Shaping a minibinder against thiamin-phosphate pyrophosphorylase

The starting design is a 94-residue minibinder that lays one of its strands alongside a strand of the target, thiamin-phosphate pyrophosphorylase from Gammaproteobacteria. All complexes here are modelled, and all binding outcomes are predictions drawn from them, not measurements.

Target sequence: MYQPDFPSVPFRLGLYPVVDSVTWIERLLAAGVRTLQLRIKDKRDSEVEEHVVAAIALGRKYHARLFINDYWRLAIKHQAYGVHLGQEDLETTDLSAIRNAGLRLGVSTHDDMEN

Starting design: REVRYRVTFPDAGNDTRTFRDGDVTITVSRSGNRITLVFREGDERLELLQYLDDDDDDARSEELRIFTDDYELIIKASQRGNRLTLDVTRRDRQ

Binder residues Glu47 and Leu49, in strand 5, form backbone hydrogen bonds with the target's Val18 and Tyr16. Neighboring strand 6 reaches the target's helical residues Trp24, Arg27 and Leu28. Each candidate carries substitutions in the binder and is compared with the parent sequence, the best design up to that point.

1. Leu46 packs against the target's Trp24 and Leu28, and Leu64 against its Val33. What follows from changing Leu46 to Ile and Leu64 to Phe? Prediction: Binding is computed to be far weaker, and no reliable placement emerges. Both sites stay hydrophobic, so shape may be the difficulty: Ile branches closer to the backbone, and Phe is bulkier.

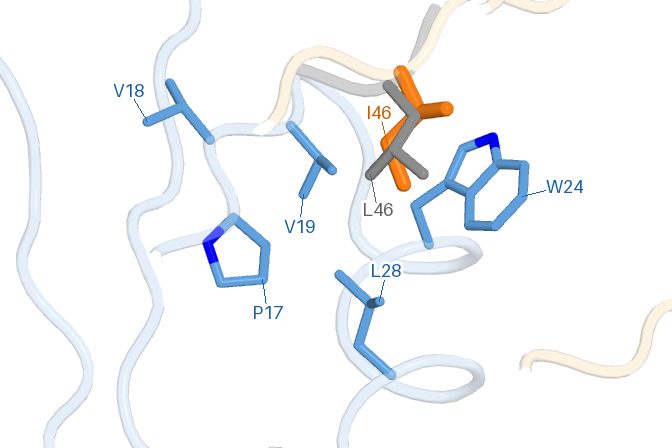
Leu46 to Ile near Trp24 and Leu28, with the old side chain gray, the new one orange and target residues blue. Here and below, any dashes link polar atoms that lie close in one sampled model; the description keeps to bonds found in a majority of the models.

2. Arg45 lies near the target's like-charged Arg39, Leu49 rests on its Tyr16 and Val18, and Thr68 touches its Arg27. How do Arg45 to Lys, Leu49 to Arg and Thr68 to Asp fare? Prediction: The candidate ranks far worse, without a dependable docked arrangement. Putting a charge on the hydrophobic surface beneath position 49 is a plausible cause.

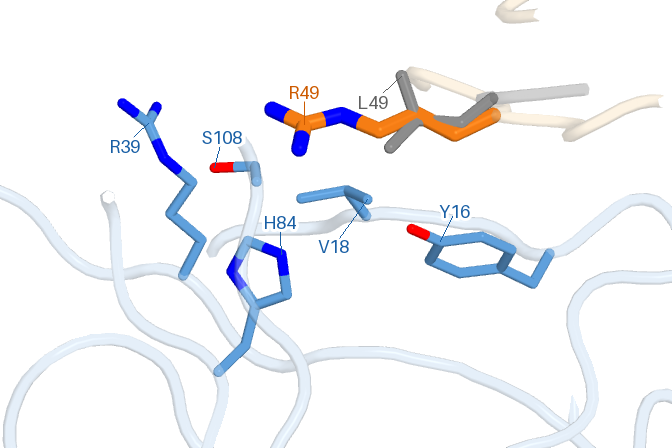
Leu49 to Arg, with the target's Tyr16, Val18 and Arg39.

3. Glu47 packs on the target's Val18 and forms a salt bridge with its Arg39, while Leu64 meets its Val33. What about Glu47 to Ser with Leu64 to His? Prediction: The modelled interface deteriorates sharply. Ser47 keeps the backbone bond but loses the packing and salt bridge, and His64 touches the target's Leu15 instead of Val33. Strand pairing alone appears insufficient.

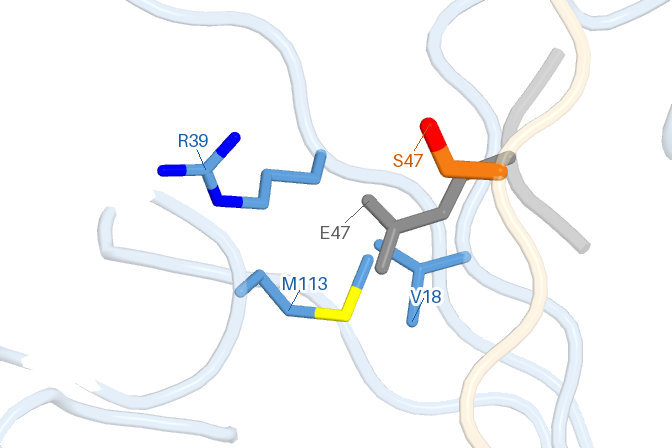
Glu47 to Ser, with the target's Val18, Arg39 and Met113.

4. Leu64 contacts the target's Val33, Ile66 its Trp24, Arg27 and Leu28, and Thr68 its Arg27. Suppose we change Leu64 to Phe, Ile66 to Met and Thr68 to Arg? Prediction: The combination is computed to be highly unfavorable, leaving the binder's position uncertain. Phe64 may crowd the interface, and Arg68 could repel the target's Arg27.

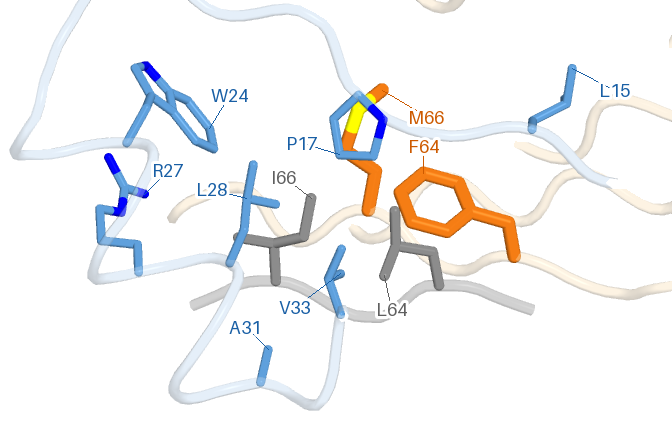
Leu64 to Phe and Ile66 to Met, with the target's Trp24, Arg27, Leu28 and Val33.

5. Gln50 lies against the target's Leu13 and Leu15, and Glu62 hydrogen-bonds to the backbone of its Gly14. Where do Gln50 to Phe and Glu62 to Thr lead? Prediction: The modelled interface improves, and this becomes the parent sequence. Phe50 packs on the target's Leu15, Thr62 makes no lasting contact, and binder Tyr51 now meets the target's Tyr16. Covering a leucine with a nonpolar ring may outweigh the lost hydrogen bond.

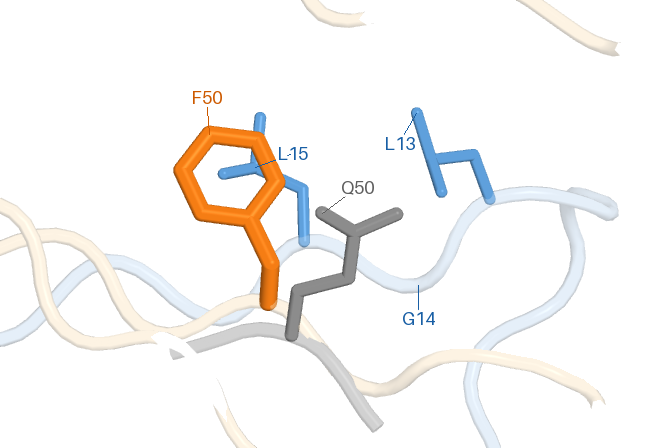
Gln50 to Phe, with the target's Leu13, Gly14 and Leu15.

6. Leu48 covers the target's Leu15 and Pro17, and Leu49 its Tyr16 and Val18. What happens with Leu48 to Arg and Leu49 to Phe? Prediction: Expected affinity falls steeply, and no convincing complex forms. Arg48 would bring a charge onto a nonpolar patch, probably at high cost, though Phe49 may contribute.

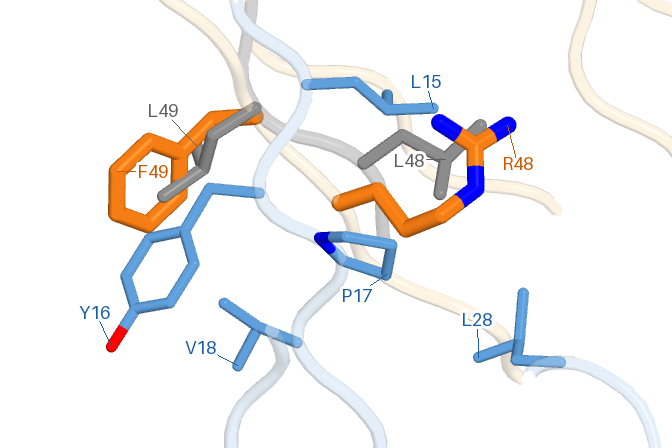
Leu48 to Arg and Leu49 to Phe, overlaid on the parent's pose beside the target's Leu15, Tyr16, Pro17 and Val18.

7. Tyr51 touches the target's Tyr16, and Leu64 now touches its Leu15 and Val33. What is the effect of Tyr51 to Phe with Leu64 to Tyr? Prediction: This candidate ranks worse. Both new rings keep those partners, but binder Glu47 loses its backbone bond to the target's Val18, and binder Leu46 leaves the target's Leu28. Extra bulk at 64 may push the strands out of alignment.

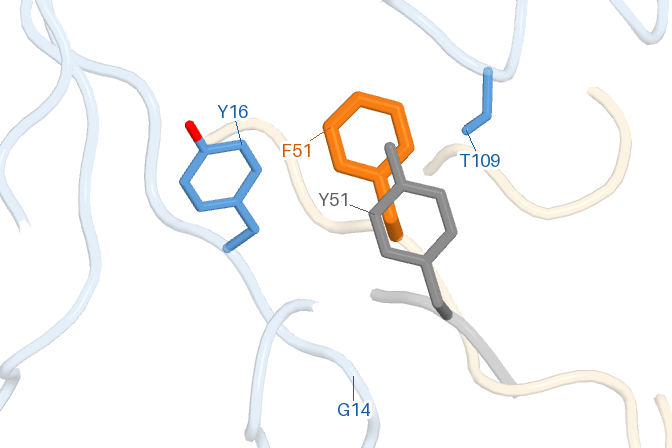
Tyr51 to Phe, with the target's Gly14 and Tyr16.

8. Leu49 sits on the target's Tyr16 and Val18, and Thr68 beside its Arg27. How does the complex respond to Leu49 to Asp and Thr68 to Glu? Prediction: Modelled binding is much weaker, with no trustworthy pose. Glu68 could in principle pair with the arginine, but charge at 49, this time negative, again seems poorly matched to its surroundings.

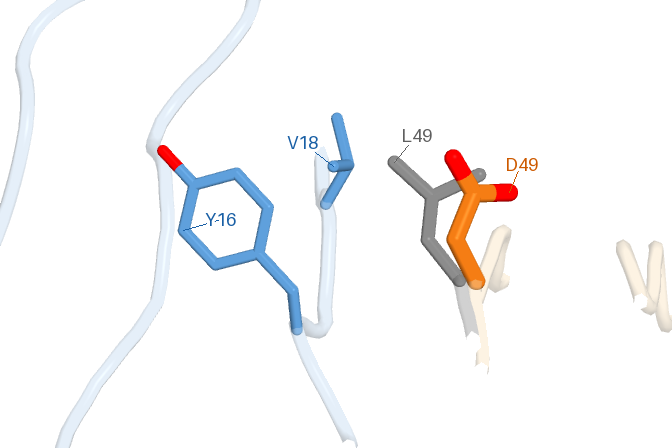
Leu49 to Asp, overlaid on the parent's pose beside the target's Tyr16 and Val18.

9. Arg45 is close to the target's Arg39, and Tyr51 packs on its Tyr16. What do Arg45 to Phe and Tyr51 to Ala bring? Prediction: The pair is expected to reduce affinity. Phe45 makes a backbone hydrogen bond to the target's Trp24, and Ala51 pairs with the backbone of its Gly14. These bonds and the removal of a like charge apparently do not repay the lost ring packing.

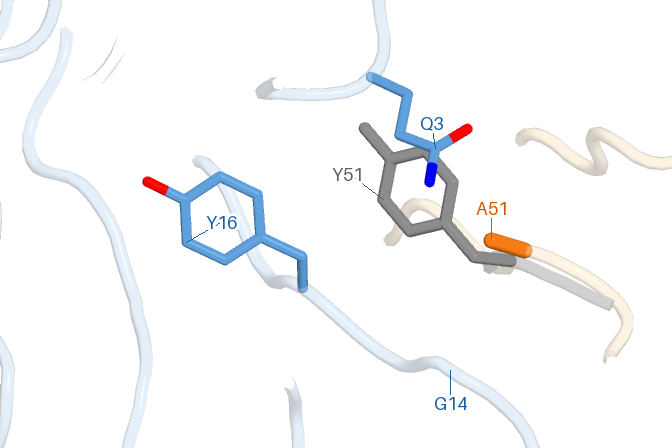
Tyr51 to Ala, with the target's Gly14 and Tyr16.

10. Leu49 contacts the target's Tyr16 and Val18, whereas Phe67 only grazes its Arg27. What comes of Leu49 to Ile and Phe67 to Leu? Prediction: The ranking is essentially unchanged, and the parent sequence stays. Ile49 keeps the backbone bond to Tyr16 and the packing on Val18, though not on Tyr16, while Leu67 remains peripheral. Similar hydrophobic side chains seem interchangeable here.

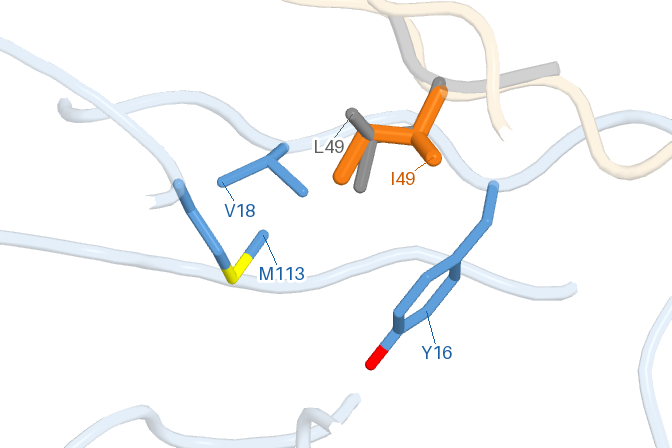
Leu49 to Ile, with the target's Tyr16, Val18 and Met113.

11. Thr62 has no persistent target partner, and Leu49 still rests on the target's Tyr16 and Val18. What if Leu49 to Ile is joined by Thr62 to Arg? Prediction: Computed binding is about the same, so neither is kept. Ile49 preserves leucine's contacts, and Arg62 hydrogen-bonds to the target's Leu13 backbone while packing on its Leu13 and Leu15. Why these additions bring no gain is unclear.

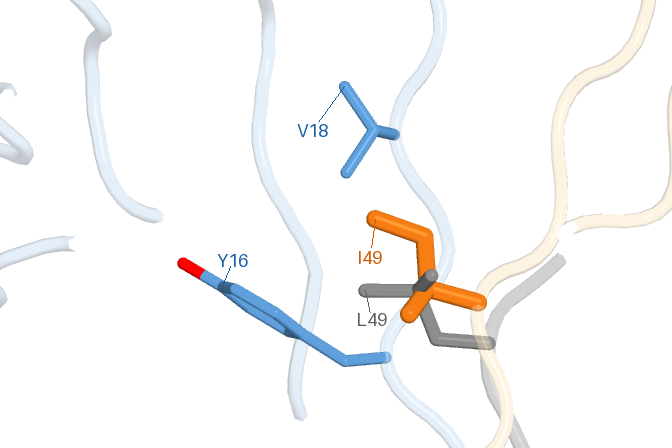
Leu49 to Ile, with the target's Tyr16 and Val18.

12. Tyr51 packs on the target's Tyr16, Arg60 sits near its like-charged Arg12, and Asp69 has no regular partner. How should we rate Tyr51 to Asn, Arg60 to Ser and Asp69 to Pro? Prediction: The set is computed to be favorable and enters the parent sequence. Asn51 pairs with the backbone of the target's Leu13 and Gly14, with a further hydrogen bond to Gly14. Ser60 and Pro69 scarcely reach the target. Extended pairing and reduced repulsion may both help.

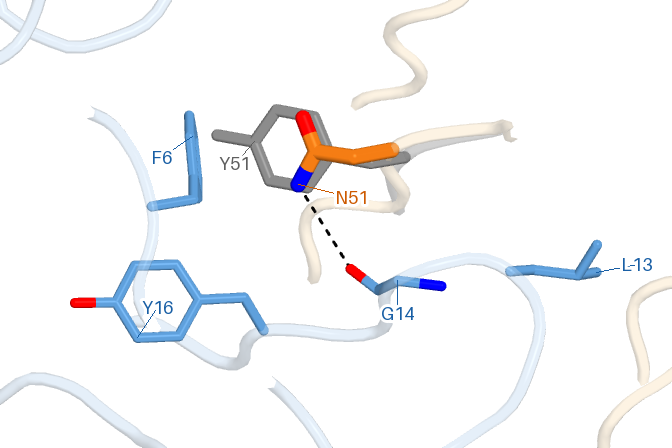
Tyr51 to Asn, with the target's Leu13, Gly14 and Tyr16.

13. Leu46 fits against the target's Trp24 and Leu28, and Leu52 against its Leu13. What results from Leu46 to Phe and Leu52 to Glu? Prediction: The modelled interface deteriorates greatly. Phe46 retains only Trp24, and Glu52 hardly meets Leu13. Binder Glu47 loses its salt bridge and binder Asn51 its backbone pairing with the target's Gly14, suggesting disturbance at both ends of the strand.

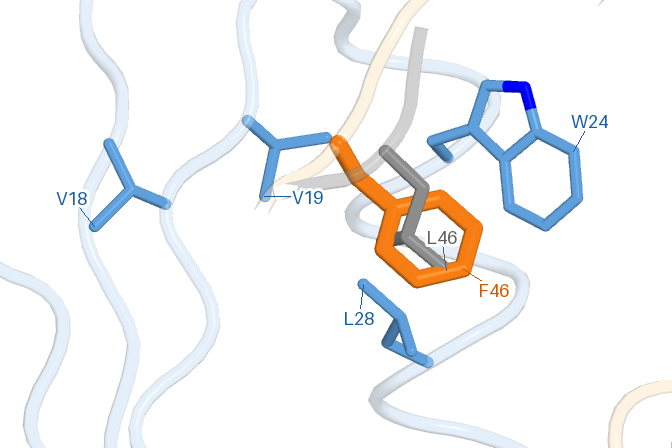
Leu46 to Phe, with the target's Trp24 and Leu28.

14. Glu47 engages the target's Val18 and Arg39, Leu48 its Leu15 and Pro17, and Phe50 its Leu15. What do we expect from Glu47 to Phe, Leu48 to Ala and Phe50 to Tyr? Prediction: The candidate ranks much worse. Phe47 adds the target's Met113 and Tyr50 its Gly14, but the salt bridge disappears and Ala48 no longer reaches Pro17. Those losses probably dominate.

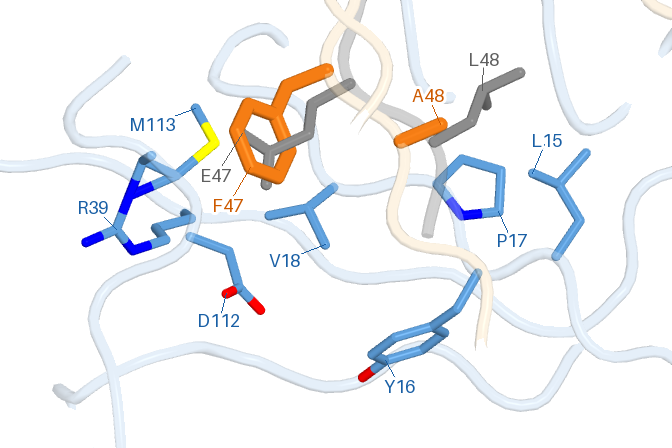
Glu47 to Phe and Leu48 to Ala, with the target's Leu15, Pro17, Val18, Arg39 and Met113.

15. Leu49 packs on the target's Tyr16 and Val18, while Leu84, in strand 8, has no consistent target contact. How do Leu49 to Ile and Leu84 to Phe compare? Prediction: They are expected to enhance affinity, and both join the parent sequence. Ile49 holds the same contacts, and Phe84 just brushes the target's Leu13. The contacts do not explain the gain; Ile49 accompanied no change earlier, which hints at a role for Phe84 without isolating it.

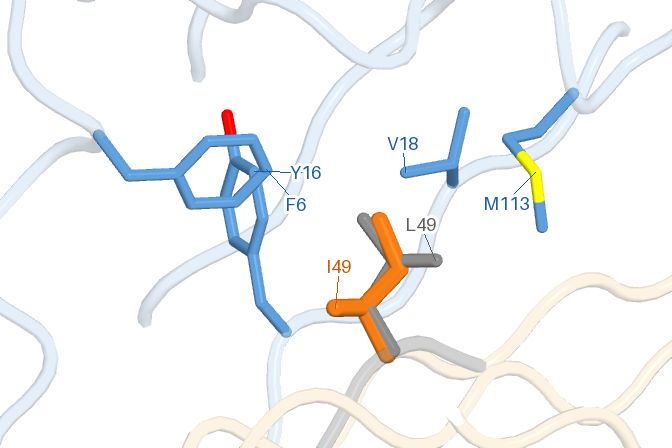
Leu49 to Ile, with the target's Phe6, Tyr16 and Val18.

16. Asn51 bonds to the target's Leu13 and Gly14, and Ile66 packs on its Trp24, Arg27 and Leu28. What follows Asn51 to Gln with Ile66 to Val? Prediction: Modelled affinity holds level, and the parent sequence remains. Gln51 keeps the backbone pairing and trades the extra Gly14 bond for packing on the target's Phe6. Val66 loses Leu28, while binder Leu64 gains the target's Leu15. Gains and losses may cancel.

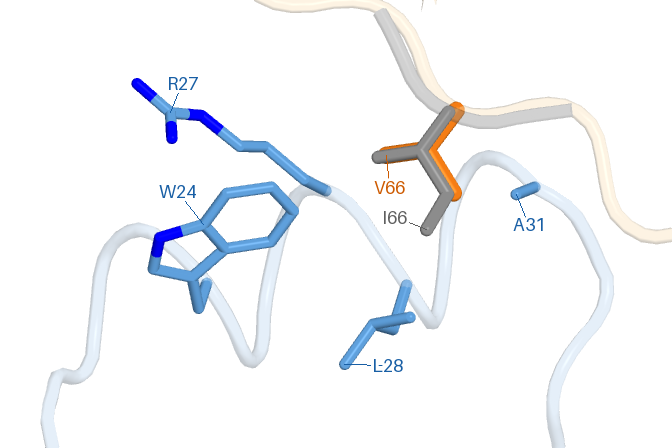
Ile66 to Val, with the target's Trp24, Arg27 and Leu28.

17. Leu46 lies on the target's Trp24 and Leu28, and Arg65 lightly touches its Ala31. Where do Leu46 to Gln and Arg65 to Tyr leave us? Prediction: Computed binding is far weaker, and the binder finds no well-defined position. A polar amide likely suits this hydrophobic site poorly, though Tyr65 cannot be excluded.

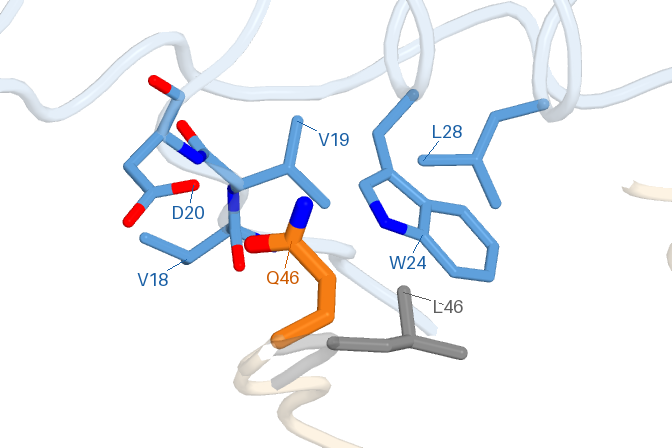
Leu46 to Gln, overlaid on the parent's pose beside the target's Trp24 and Leu28.

18. Binder Ser29 makes no steady contact, Glu44 meets the target's Trp24 and Arg27, and Ile49 its Tyr16 and Val18. What about Ser29 to Glu, Glu44 to Asp and Ile49 to Thr? Prediction: Together they are computed to be strongly unfavorable. Glu29 stays uninvolved and Asp44 keeps its packing and salt bridge, but Thr49 retains only the backbone bond. Binder Glu47 also loses its packing and salt bridge. Thr may be too small and polar here.

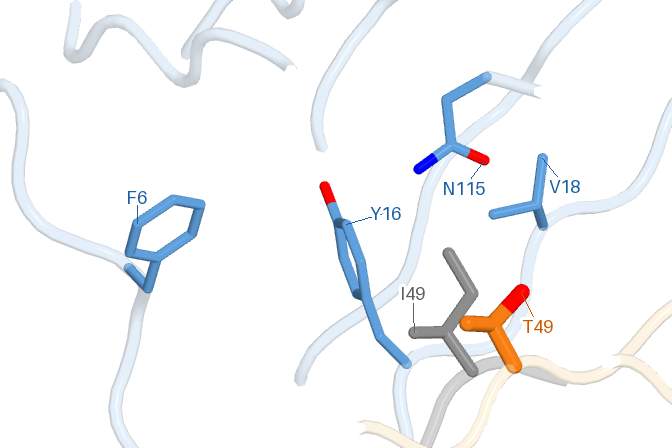
Ile49 to Thr, with the target's Tyr16 and Val18.

19. Asn51 hydrogen-bonds with the target's Leu13 and Gly14, and Ser61 skims its Arg12 and Leu13. What happens with Asn51 to Ala and Ser61 to Tyr? Prediction: The candidate ranks worse. Ala51 keeps the backbone pairing but lacks the additional bond to Gly14, and Tyr61 makes only glancing contacts. Unlike Gln, Ala offers no packing in exchange, which may explain the decline.

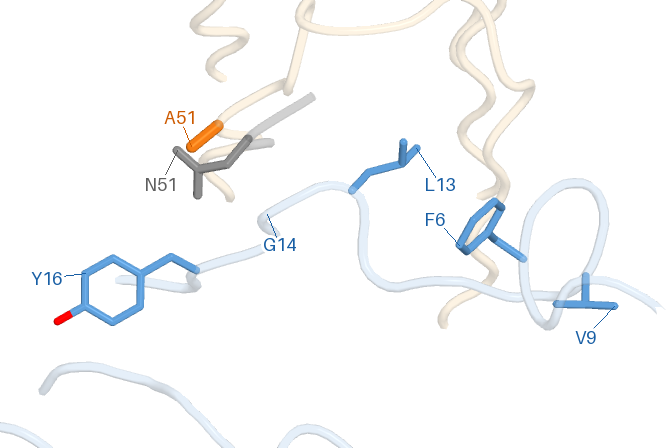
Asn51 to Ala, with the target's Phe6, Leu13 and Gly14.

The best design overall is candidate 15, which ranks far better than the start and has a confidently modelled interface. It carries Leu49 to Ile, Gln50 to Phe, Tyr51 to Asn, Arg60 to Ser, Glu62 to Thr, Asp69 to Pro and Leu84 to Phe.

Final design: REVRYRVTFPDAGNDTRTFRDGDVTITVSRSGNRITLVFREGDERLELIFNLDDDDDDASSTELRIFTPDYELIIKASQRGNRFTLDVTRRDRQ

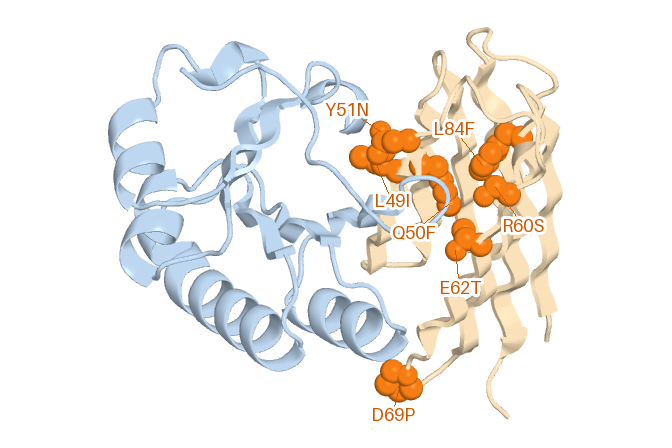
The final complex, with the target pale blue, the binder pale orange and side chains that differ from the start as orange spheres.

What does this target want? Because substitutions came in groups, single-position preferences remain inferences. The predictions favor a binder strand whose positions 47, 49 and 51 pair with the target's backbone from Val18 to Leu13. Along it, they favor hydrophobic side chains: Leu46 on the target's Trp24 and Leu28, Leu48 on its Leu15 and Pro17, Leu or Ile at 49 on its Tyr16 and Val18, Phe50 on its Leu15, and Leu52 on its Leu13. Asn or Gln suits position 51. Acidic residues at 44 and 47 complement the target's Arg27 and Arg39, while Leu64 and Ile or Val at 66 add packing from the next strand.

The predictions argue against charged or polar residues at 46, 48 and 49, reshaping Leu46, rings at 64, Ala at 51, and giving up the Glu47 salt bridge.